Sequence changes in a minibinder against a bacterial Uma2 family endonuclease

The target was a bacterial Uma2 family endonuclease: MAVQHARHFRFTVEQYQRLAHEGYIAPDARVELIDGEIVEMSPIGERHNAVVDGITELLFERLGATVSLRIQGSVRLTEEIAPHPDISVMRRREDRYASGLPRPKDILLIIEVADSSLVFDRDEKALRYARYGIVEYWLVDLTHNVVLVHTDPTPEGYRSIEIRRRDDSWNPRSLPSLTVSGKDIFG

The starting binder was: MSEEEERRILEEIRRIYRRNPEGFRRIVIRAARRIGIPDPNDADFFYYLLDDVARDGRLSLSDVVDLLNEMGVNVTPEELLSLLLEAEEEEQ

This is the structural model for those sequences.
């Protein structure tokens, strides 16, 4: 191709937050900041919402004030990456992170709920979380009713992935006193 | 089945992958159709699981087979290997 392409402007997390605060991002927009770009998130449906609500209730009931929970809100991986996970379980802080977005060292578990089976979408998120040191990541696949539990992050990806099914029970590695079952998630 | 039998089957699946890494997806999709998984999204999910088993080894073969059987596939690890080998022959 003979035509020089313009480089895309890259937003910092601070600039992105200012755009949202000043009303340049619609209040109901489902977006996140990825490598300096504002990107749209996949559409969600009623089952997705119900599963997120159910996991939220379970975590609140069983963990209470021992952690801070962020539901469908941003975390900060770098100055140019602020994803918008469905659920982030974070170290307890009295200000609930009012002074700044949670960073990887603050995060105990990220949970993403998906109703898509597209392989590329799954790989991109897992690689991103692993690269920036998210110690544990769950992909809750509503299409196949499984949870893919990712642990042992490296810059090249997670070294461990485990399949958890509806009849399984397990403990997050980062929260060993919490027992979760597939039935808790999928009904 | 014994741990040694599973290890043998796993190594054979890995050999299929190593012989044709770029064609492995097509081999798995063809095998998936023979097992009765006509939905492309379920076939791609099947490929995703087996690709990990063959390439990275993070997922265990037995866990993948168990998940396939919960989806209604009803295959043993030995039968899965046979289907992959048949699909590989068609790929050339």
């Amino acid at each position: 191709m003979a035509v020089q392409h313009a480089r895309h402007f890259r937003f910092t997390v601070e600039q992105y937050q200012r755009l949202a605060h000043e009303g340049y991002i619609a209040p109901d927009a489902r977006v996140e900041l990825i490598d300096g770009e504002i990107v749209e998130m996949s559409p969600i449906g009623e089952r997705h919402n119900a599963v997120v609500d159910g996991i939220t209730e379970l975590l609140f009931e069983r963990l209470g004030a021992t952690v801070s929970l962020r539901i469908q809100g941003s975390v900060r991986l770098t100055e140019e990456i602020a994803p918008h996970p469905d659920i982030s379980v974070m170290r307890r802080r009295e200000d609930r992170y009012a002074s700044g977005l949670p960073r990887p060292k603050d995060i105990l578990l990220i949970i993403e709920v998906a109703d898509s089976s597209l392989v590329f979408d799954r790989d991109e998120k897992a690689l991103r979380y692993a690269r920036y040191g998210i110690v544990e990541y769950w992909l809750v696949d509503l299409t196949h009713n499984v949870v893919l539990v990712h642990t042992d992050p490296t810059p090249e990806g997670y070294r461990s992935i485990e399949i958890r099914r509806r009849d399984d029970s397990w403990n997050p590695r980062s929260l060993p006193s919490l027992t979760v079952s597939g039935k808790d998630i999928f009904g | 089945m014994s741990e040694e039998e599973e290890r043998r089957i796993l190594e054979e699946i890995r050999r299929i992958y190593r012989r044709n890494p770029e064609g492995f997806r097509r081999i798995v999709i063809r095998a998936a159709r023979r097992i009765g998984i006509p939905d492309p999204n379920d076939a791609d999910f099947f490929y995703y699981l087996l690709d990990d088993v063959a390439r990275d080894g993070r997922l265990s073969l037995s866990d993948v087979v168990d998940l396939l059987n919960e989806m209604g596939v009803n295959v043993t690890p030995e039968e899965l290997l046979s289907l992959l080998l048949e699909a590989e022959e068609e790929e050339q």

All structures were computed, and the effect of each change was judged from the predicted interface rather than measured.

The first variant changed the binder's Tyr48 to Val, Arg58 to Gly and Asp66 to Trp, and predicted binding was weaker. Tyr48 had rested against target Val119 and Asp123, while Arg58 had hydrogen-bonded to the backbone of target Tyr158 and lain along Arg159 and Ile161. The variant could not be placed reliably, perhaps because two large contacting side chains had been cut back at once.

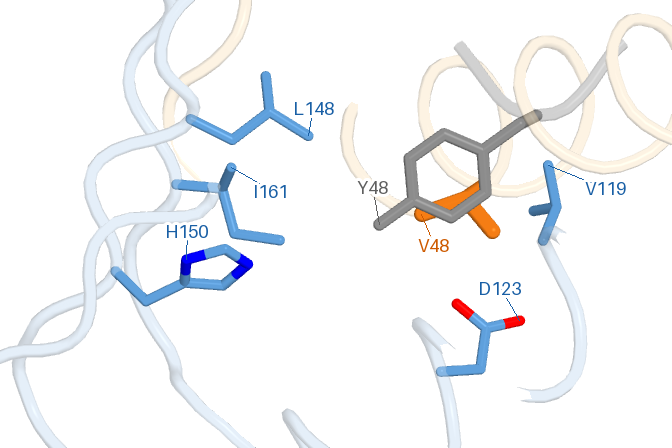
Binder Tyr48 to Val near target Val119, Asp123 and Leu148, with the old side chain gray, the new one orange and target residues blue. The close-ups each come from a single predicted structure, whose polar contacts are dashed; the description keeps to bonds found in a majority of the models.

Changing Leu10 to Glu in the starting binder gave a predicted gain, and this variant became the reference for further changes. Neither residue, in the first helix, made a lasting contact with the target, and binder Met71 lost its contact with target His144. The contacts did not explain the gain.

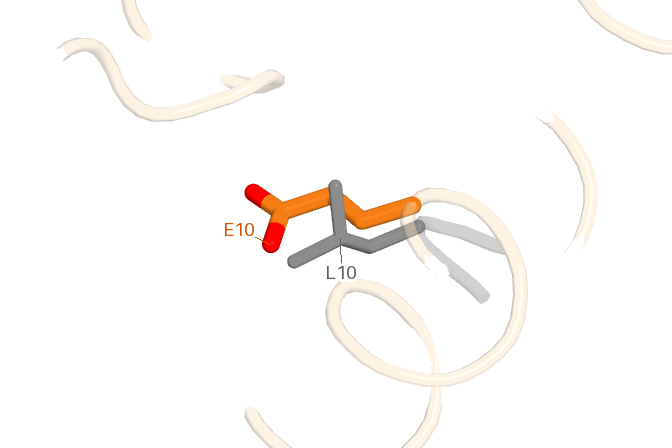
Binder Leu10 to Glu, with no target residue near enough to draw.

Asn41 to Asp with Glu70 to Asp increased predicted affinity, and both were kept. In the third helix, Asn41 had only grazed target His144, whereas Asp41 hydrogen-bonded to target Ser117. In the fourth helix, the shorter Asp70 preserved the salt bridge to target Arg165, although binder Asp63 lost its backbone hydrogen bond to that arginine. Either change could have been responsible.

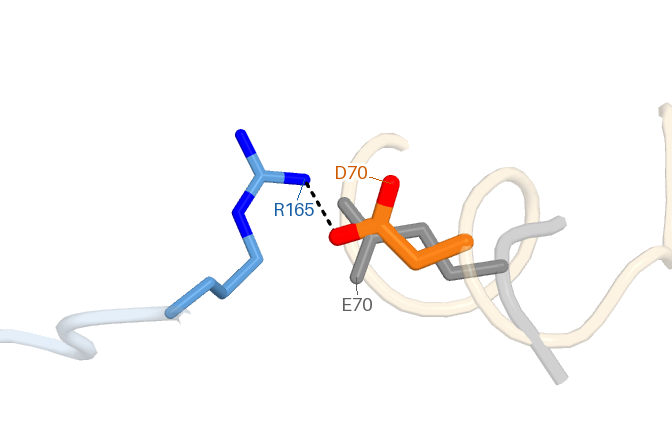
Binder Glu70 to Asp beside target Arg165.

Together, Leu49 to Trp, Arg58 to Leu and Leu59 to Phe were predicted to destabilize the complex severely, so the reference stood. No dependable binding mode emerged. Leucine could not supply Arg58's side-chain hydrogen bond to target Tyr158, and the larger aromatics may have fitted poorly around target Ile161 and Ile163, where Leu59 had sat.

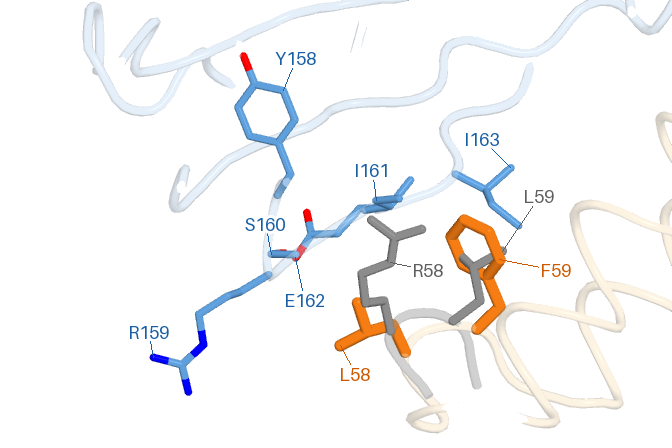
Binder Arg58 to Leu and Leu59 to Phe along target Tyr158 through Ile163.

Leu67 to Gly strengthened predicted binding and was carried forward. The leucine, in the fourth helix, had leaned on target Val146 and Arg165, while glycine scarcely reached Arg165. Binder Tyr48 and Asp63 picked up contacts with target Leu148 and Ile163, respectively, but hydrogen bonds to target Ser117 and Asp123 disappeared. Glycine usually costs helix stability, so the benefit may have come from the interface settling differently.

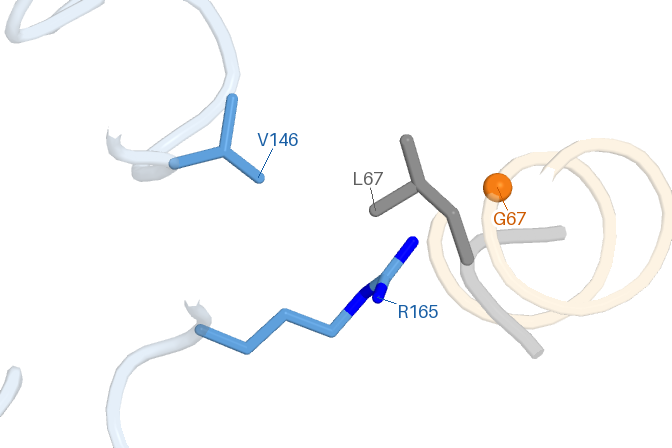
Binder Leu67 to Gly near target Val146 and Arg165.

Asp42 to Glu with Asp66 to Val brought a large predicted loss and was dropped. Asp42 had hydrogen-bonded to target His144, whereas Asp66 had only brushed target Arg165. An extra methylene might have spoiled that bond, but the variant's placement was uncertain and the valine could also have contributed.

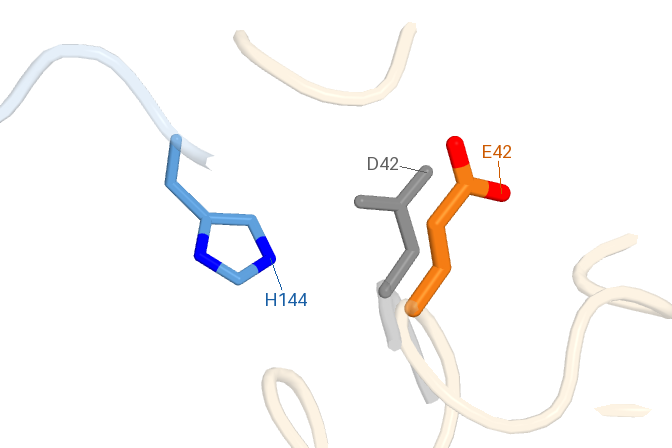
Binder Asp42 to Glu beside target His144, overlaid on the earlier pose.

With Phe45 to Ser and Gly67 to Tyr, predicted affinity fell sharply, and neither was kept. The ring of Phe45 had lain against target His144, a contact serine would struggle to replace. Tyrosine may also have crowded the space near target Arg165, though there was no trustworthy structure in which to check.

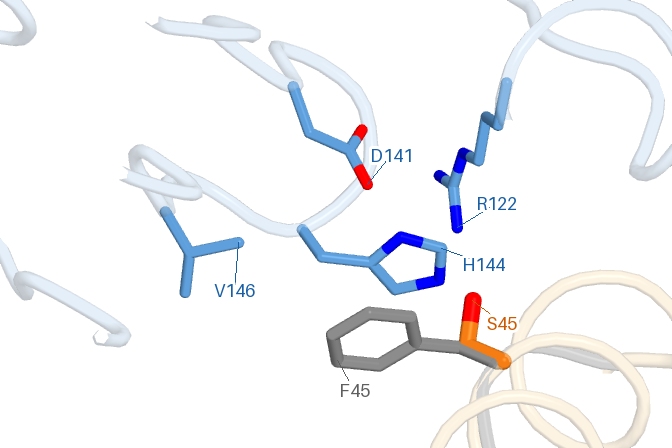
Binder Phe45 to Ser among target Arg122, Asp141, His144 and Val146, overlaid on the earlier pose.

Gly57 to Val alone made predicted binding much weaker and was set aside. This loop glycine had no consistent target contact, so lost contacts did not explain why the binder no longer docked convincingly. In this sequence, the loop may have needed a backbone shape that valine adopts poorly.

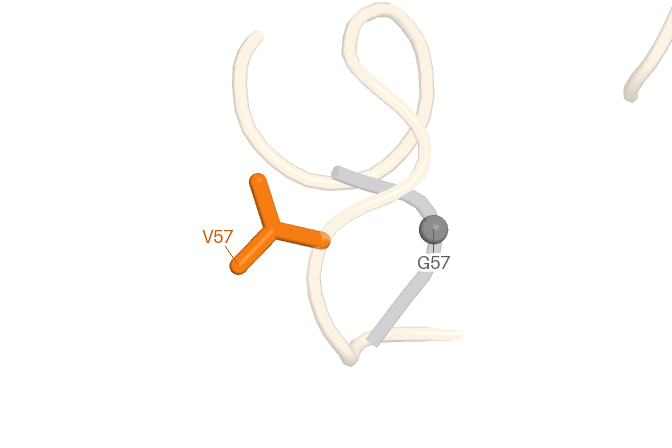
Binder Gly57 to Val overlaid on the earlier pose, with no target residue near enough to draw.

Asp41 to Arg was predicted to destabilize the complex greatly, leaving the reference unchanged. By then Asp41 only skimmed target Thr143 and His144, yet the variant had no well-defined position on the target. Arginine's bulk or reversed charge seemed a likelier cause than any lost contact.

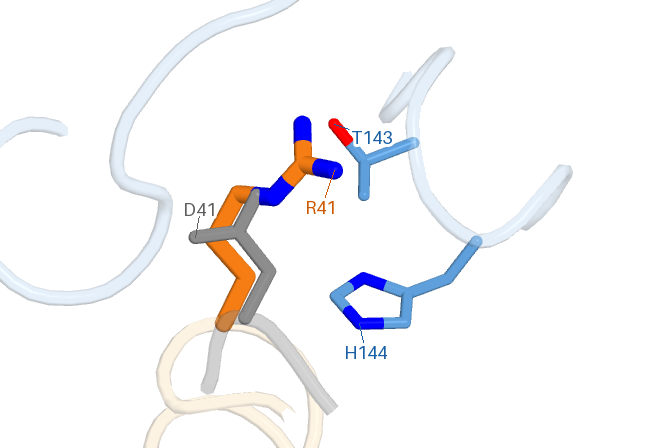
Binder Asp41 to Arg near target Thr143 and His144.

The next variant combined Asp51 to Trp, Asp52 to Asn and Gly57 to Val, and its predicted gain made it the reference. The binder shifted on the target. Trp51 lay against target Asp123 and Leu127, Asn52 against Ile161, and Val57 along the target strand from Arg159 to Ile161, where the old residues had made little or no contact. Binder Asp41 and Asp44 formed salt bridges with target Arg122, and binder Arg58 exchanged its bond to target Tyr158 for backbone pairing with Arg159 and Ile161. The valine that had been harmful alone was thus accommodated, possibly because its companion changes favored the new pose.

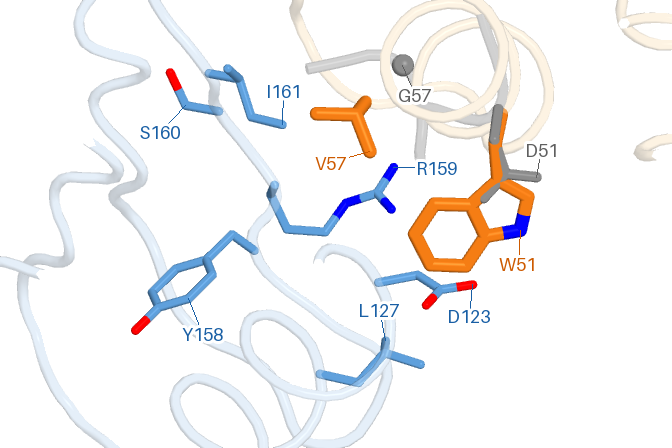
Binder Gly57 to Val and Asp51 to Trp near target Asp123, Leu127 and Tyr158 through Ile161, with the old binder overlaid on the new pose.

Asp41 to Asn with Val57 to Glu decreased predicted affinity steeply and was discarded. Asparagine lacked the charge for the salt bridge with target Arg122, and glutamate put a charge where valine had fitted against target Arg159, Ser160 and Ile161. Either might explain why no clear docking remained.

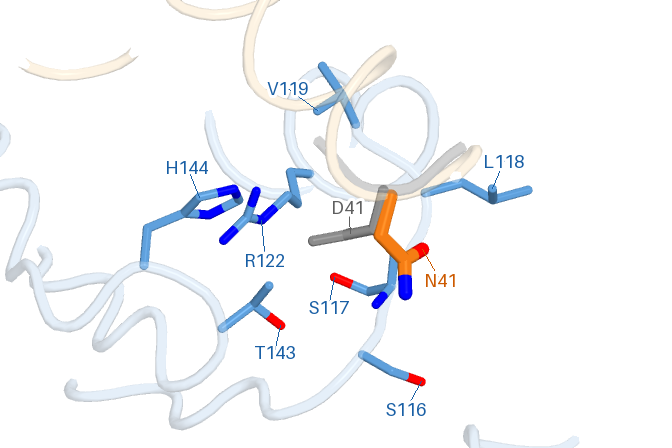
Binder Asp41 to Asn near target Ser116, Ser117 and Arg122.

Arg58 to Leu with Val64 to Ile produced a large predicted loss, and the reference was retained. Besides its backbone pairing, Arg58 had hydrogen-bonded to target Ser160, while Val64 had no regular target contact. Leucine could in principle have kept the pairing, so the uncertain docking may have reflected loss of the polar side chain or disturbance of the binder's fold by isoleucine.

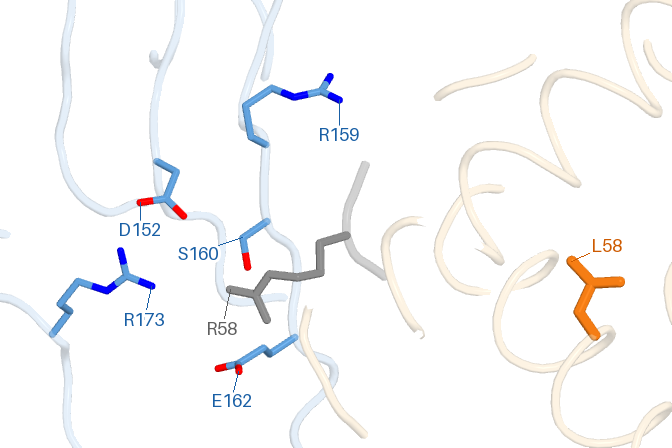
Binder Arg58 to Leu near target Asp152, Arg159 and Ser160, overlaid on the earlier pose.

Asp41 to Arg, now tried in the shifted reference, weakened predicted binding and was not adopted. Arginine still touched target Ser116 but lost the hydrogen bond to it and the salt bridge to target Arg122. A new contact between binder Phe45 and target Leu148 evidently did not compensate, suggesting that a negative charge suited this site.

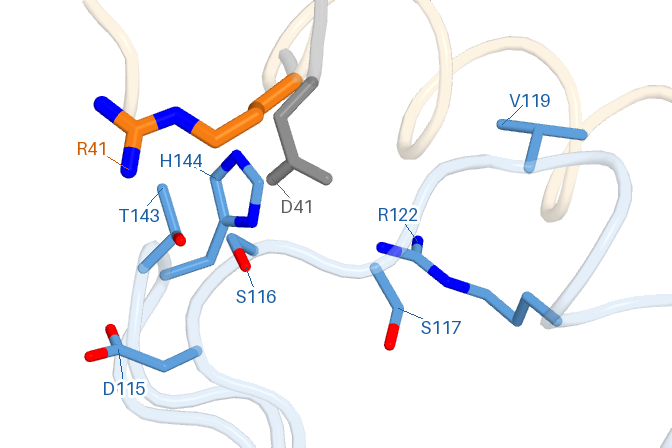
Binder Asp41 to Arg near target Asp115, Ser116 and Arg122.

When Leu49 was changed to His, predicted binding became far weaker, so leucine stayed. From the third helix it had nestled against target Leu148 and Ile163. The variant gave no reliable pose, probably because a polar imidazole was a poor match for that hydrophobic patch.

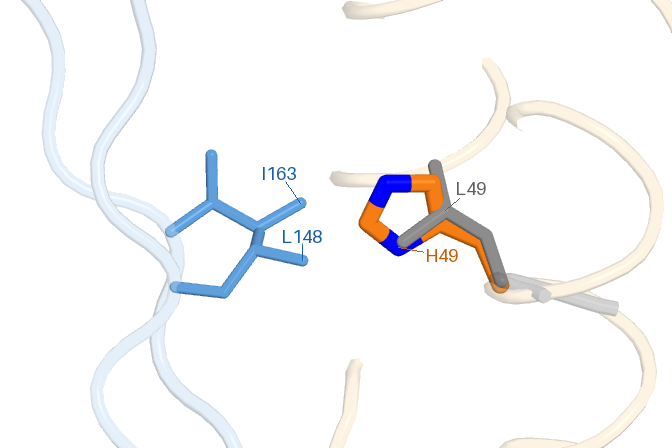
Binder Leu49 to His beside target Leu148 and Ile163.

Ile37 to Leu with Gly67 to Leu was predicted to stabilize the complex, and both were kept. Loop residue 37 made no persistent target contact before or after. The restored Leu67 met target Val146 and Ile163, and binder Phe45 gained a contact with target Arg122. Removing this leucine had helped earlier, so the shifted pose may have offered it a better hydrophobic seat, although its effect was not separated from that of Leu37.

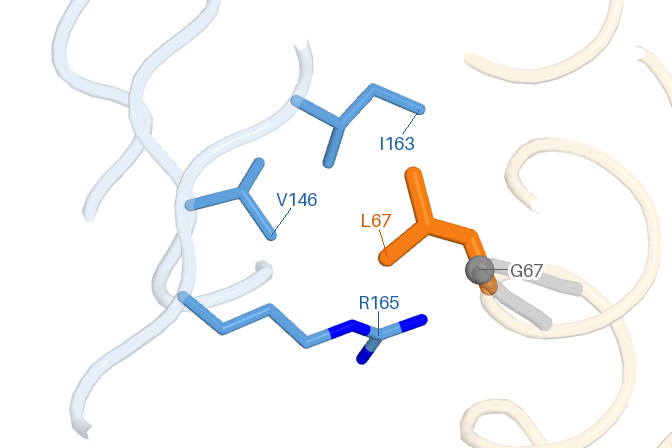
Binder Gly67 to Leu near target Val146, Ile163 and Arg165.

That variant was the best overall, with a confidently modelled interface and far stronger predicted binding than the start. It carried Leu10 to Glu, Ile37 to Leu, Asn41 to Asp, Asp51 to Trp, Asp52 to Asn, Gly57 to Val and Glu70 to Asp.

Its sequence was: MSEEEERRIEEEIRRIYRRNPEGFRRIVIRAARRIGLPDPDDADFFYYLLWNVARDVRLSLSDVVDLLNDMGVNVTPEELLSLLLEAEEEEQ

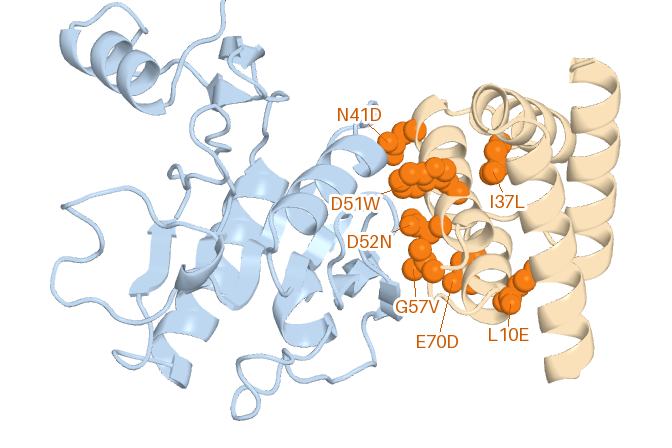
The whole final complex, with the target pale blue, the binder pale orange and side chains that differ from the start as orange spheres.

Overall, the predictions favored a binder whose third helix presented large aromatic and aliphatic side chains: Phe45 against target Arg122, His144 and Val146, Tyr48 and Leu49 against target Leu148, and Trp51 against target Asp123 and Leu127. Binder Val57, Leu59 and Leu67 extended this nonpolar cover over the target's strands at Val146, Ile161 and Ile163. Around it, the favored design used short acidic residues, with Asp41 and Asp44 facing target Arg122, Asp42 facing target His144 and Asp70 facing target Arg165. Binder Arg58 paired its backbone with the target strand and formed a salt bridge with target Asp152.

The predictions argued most directly against arginine at binder position 41 and histidine at 49. Replacing Asp42, Phe45, Tyr48, Arg58 or Leu59 was also disfavored, though only ever tested alongside other changes. Valine at 57 and leucine at 67 depended on context, appearing in predicted gains only when the binder sat in its shifted pose.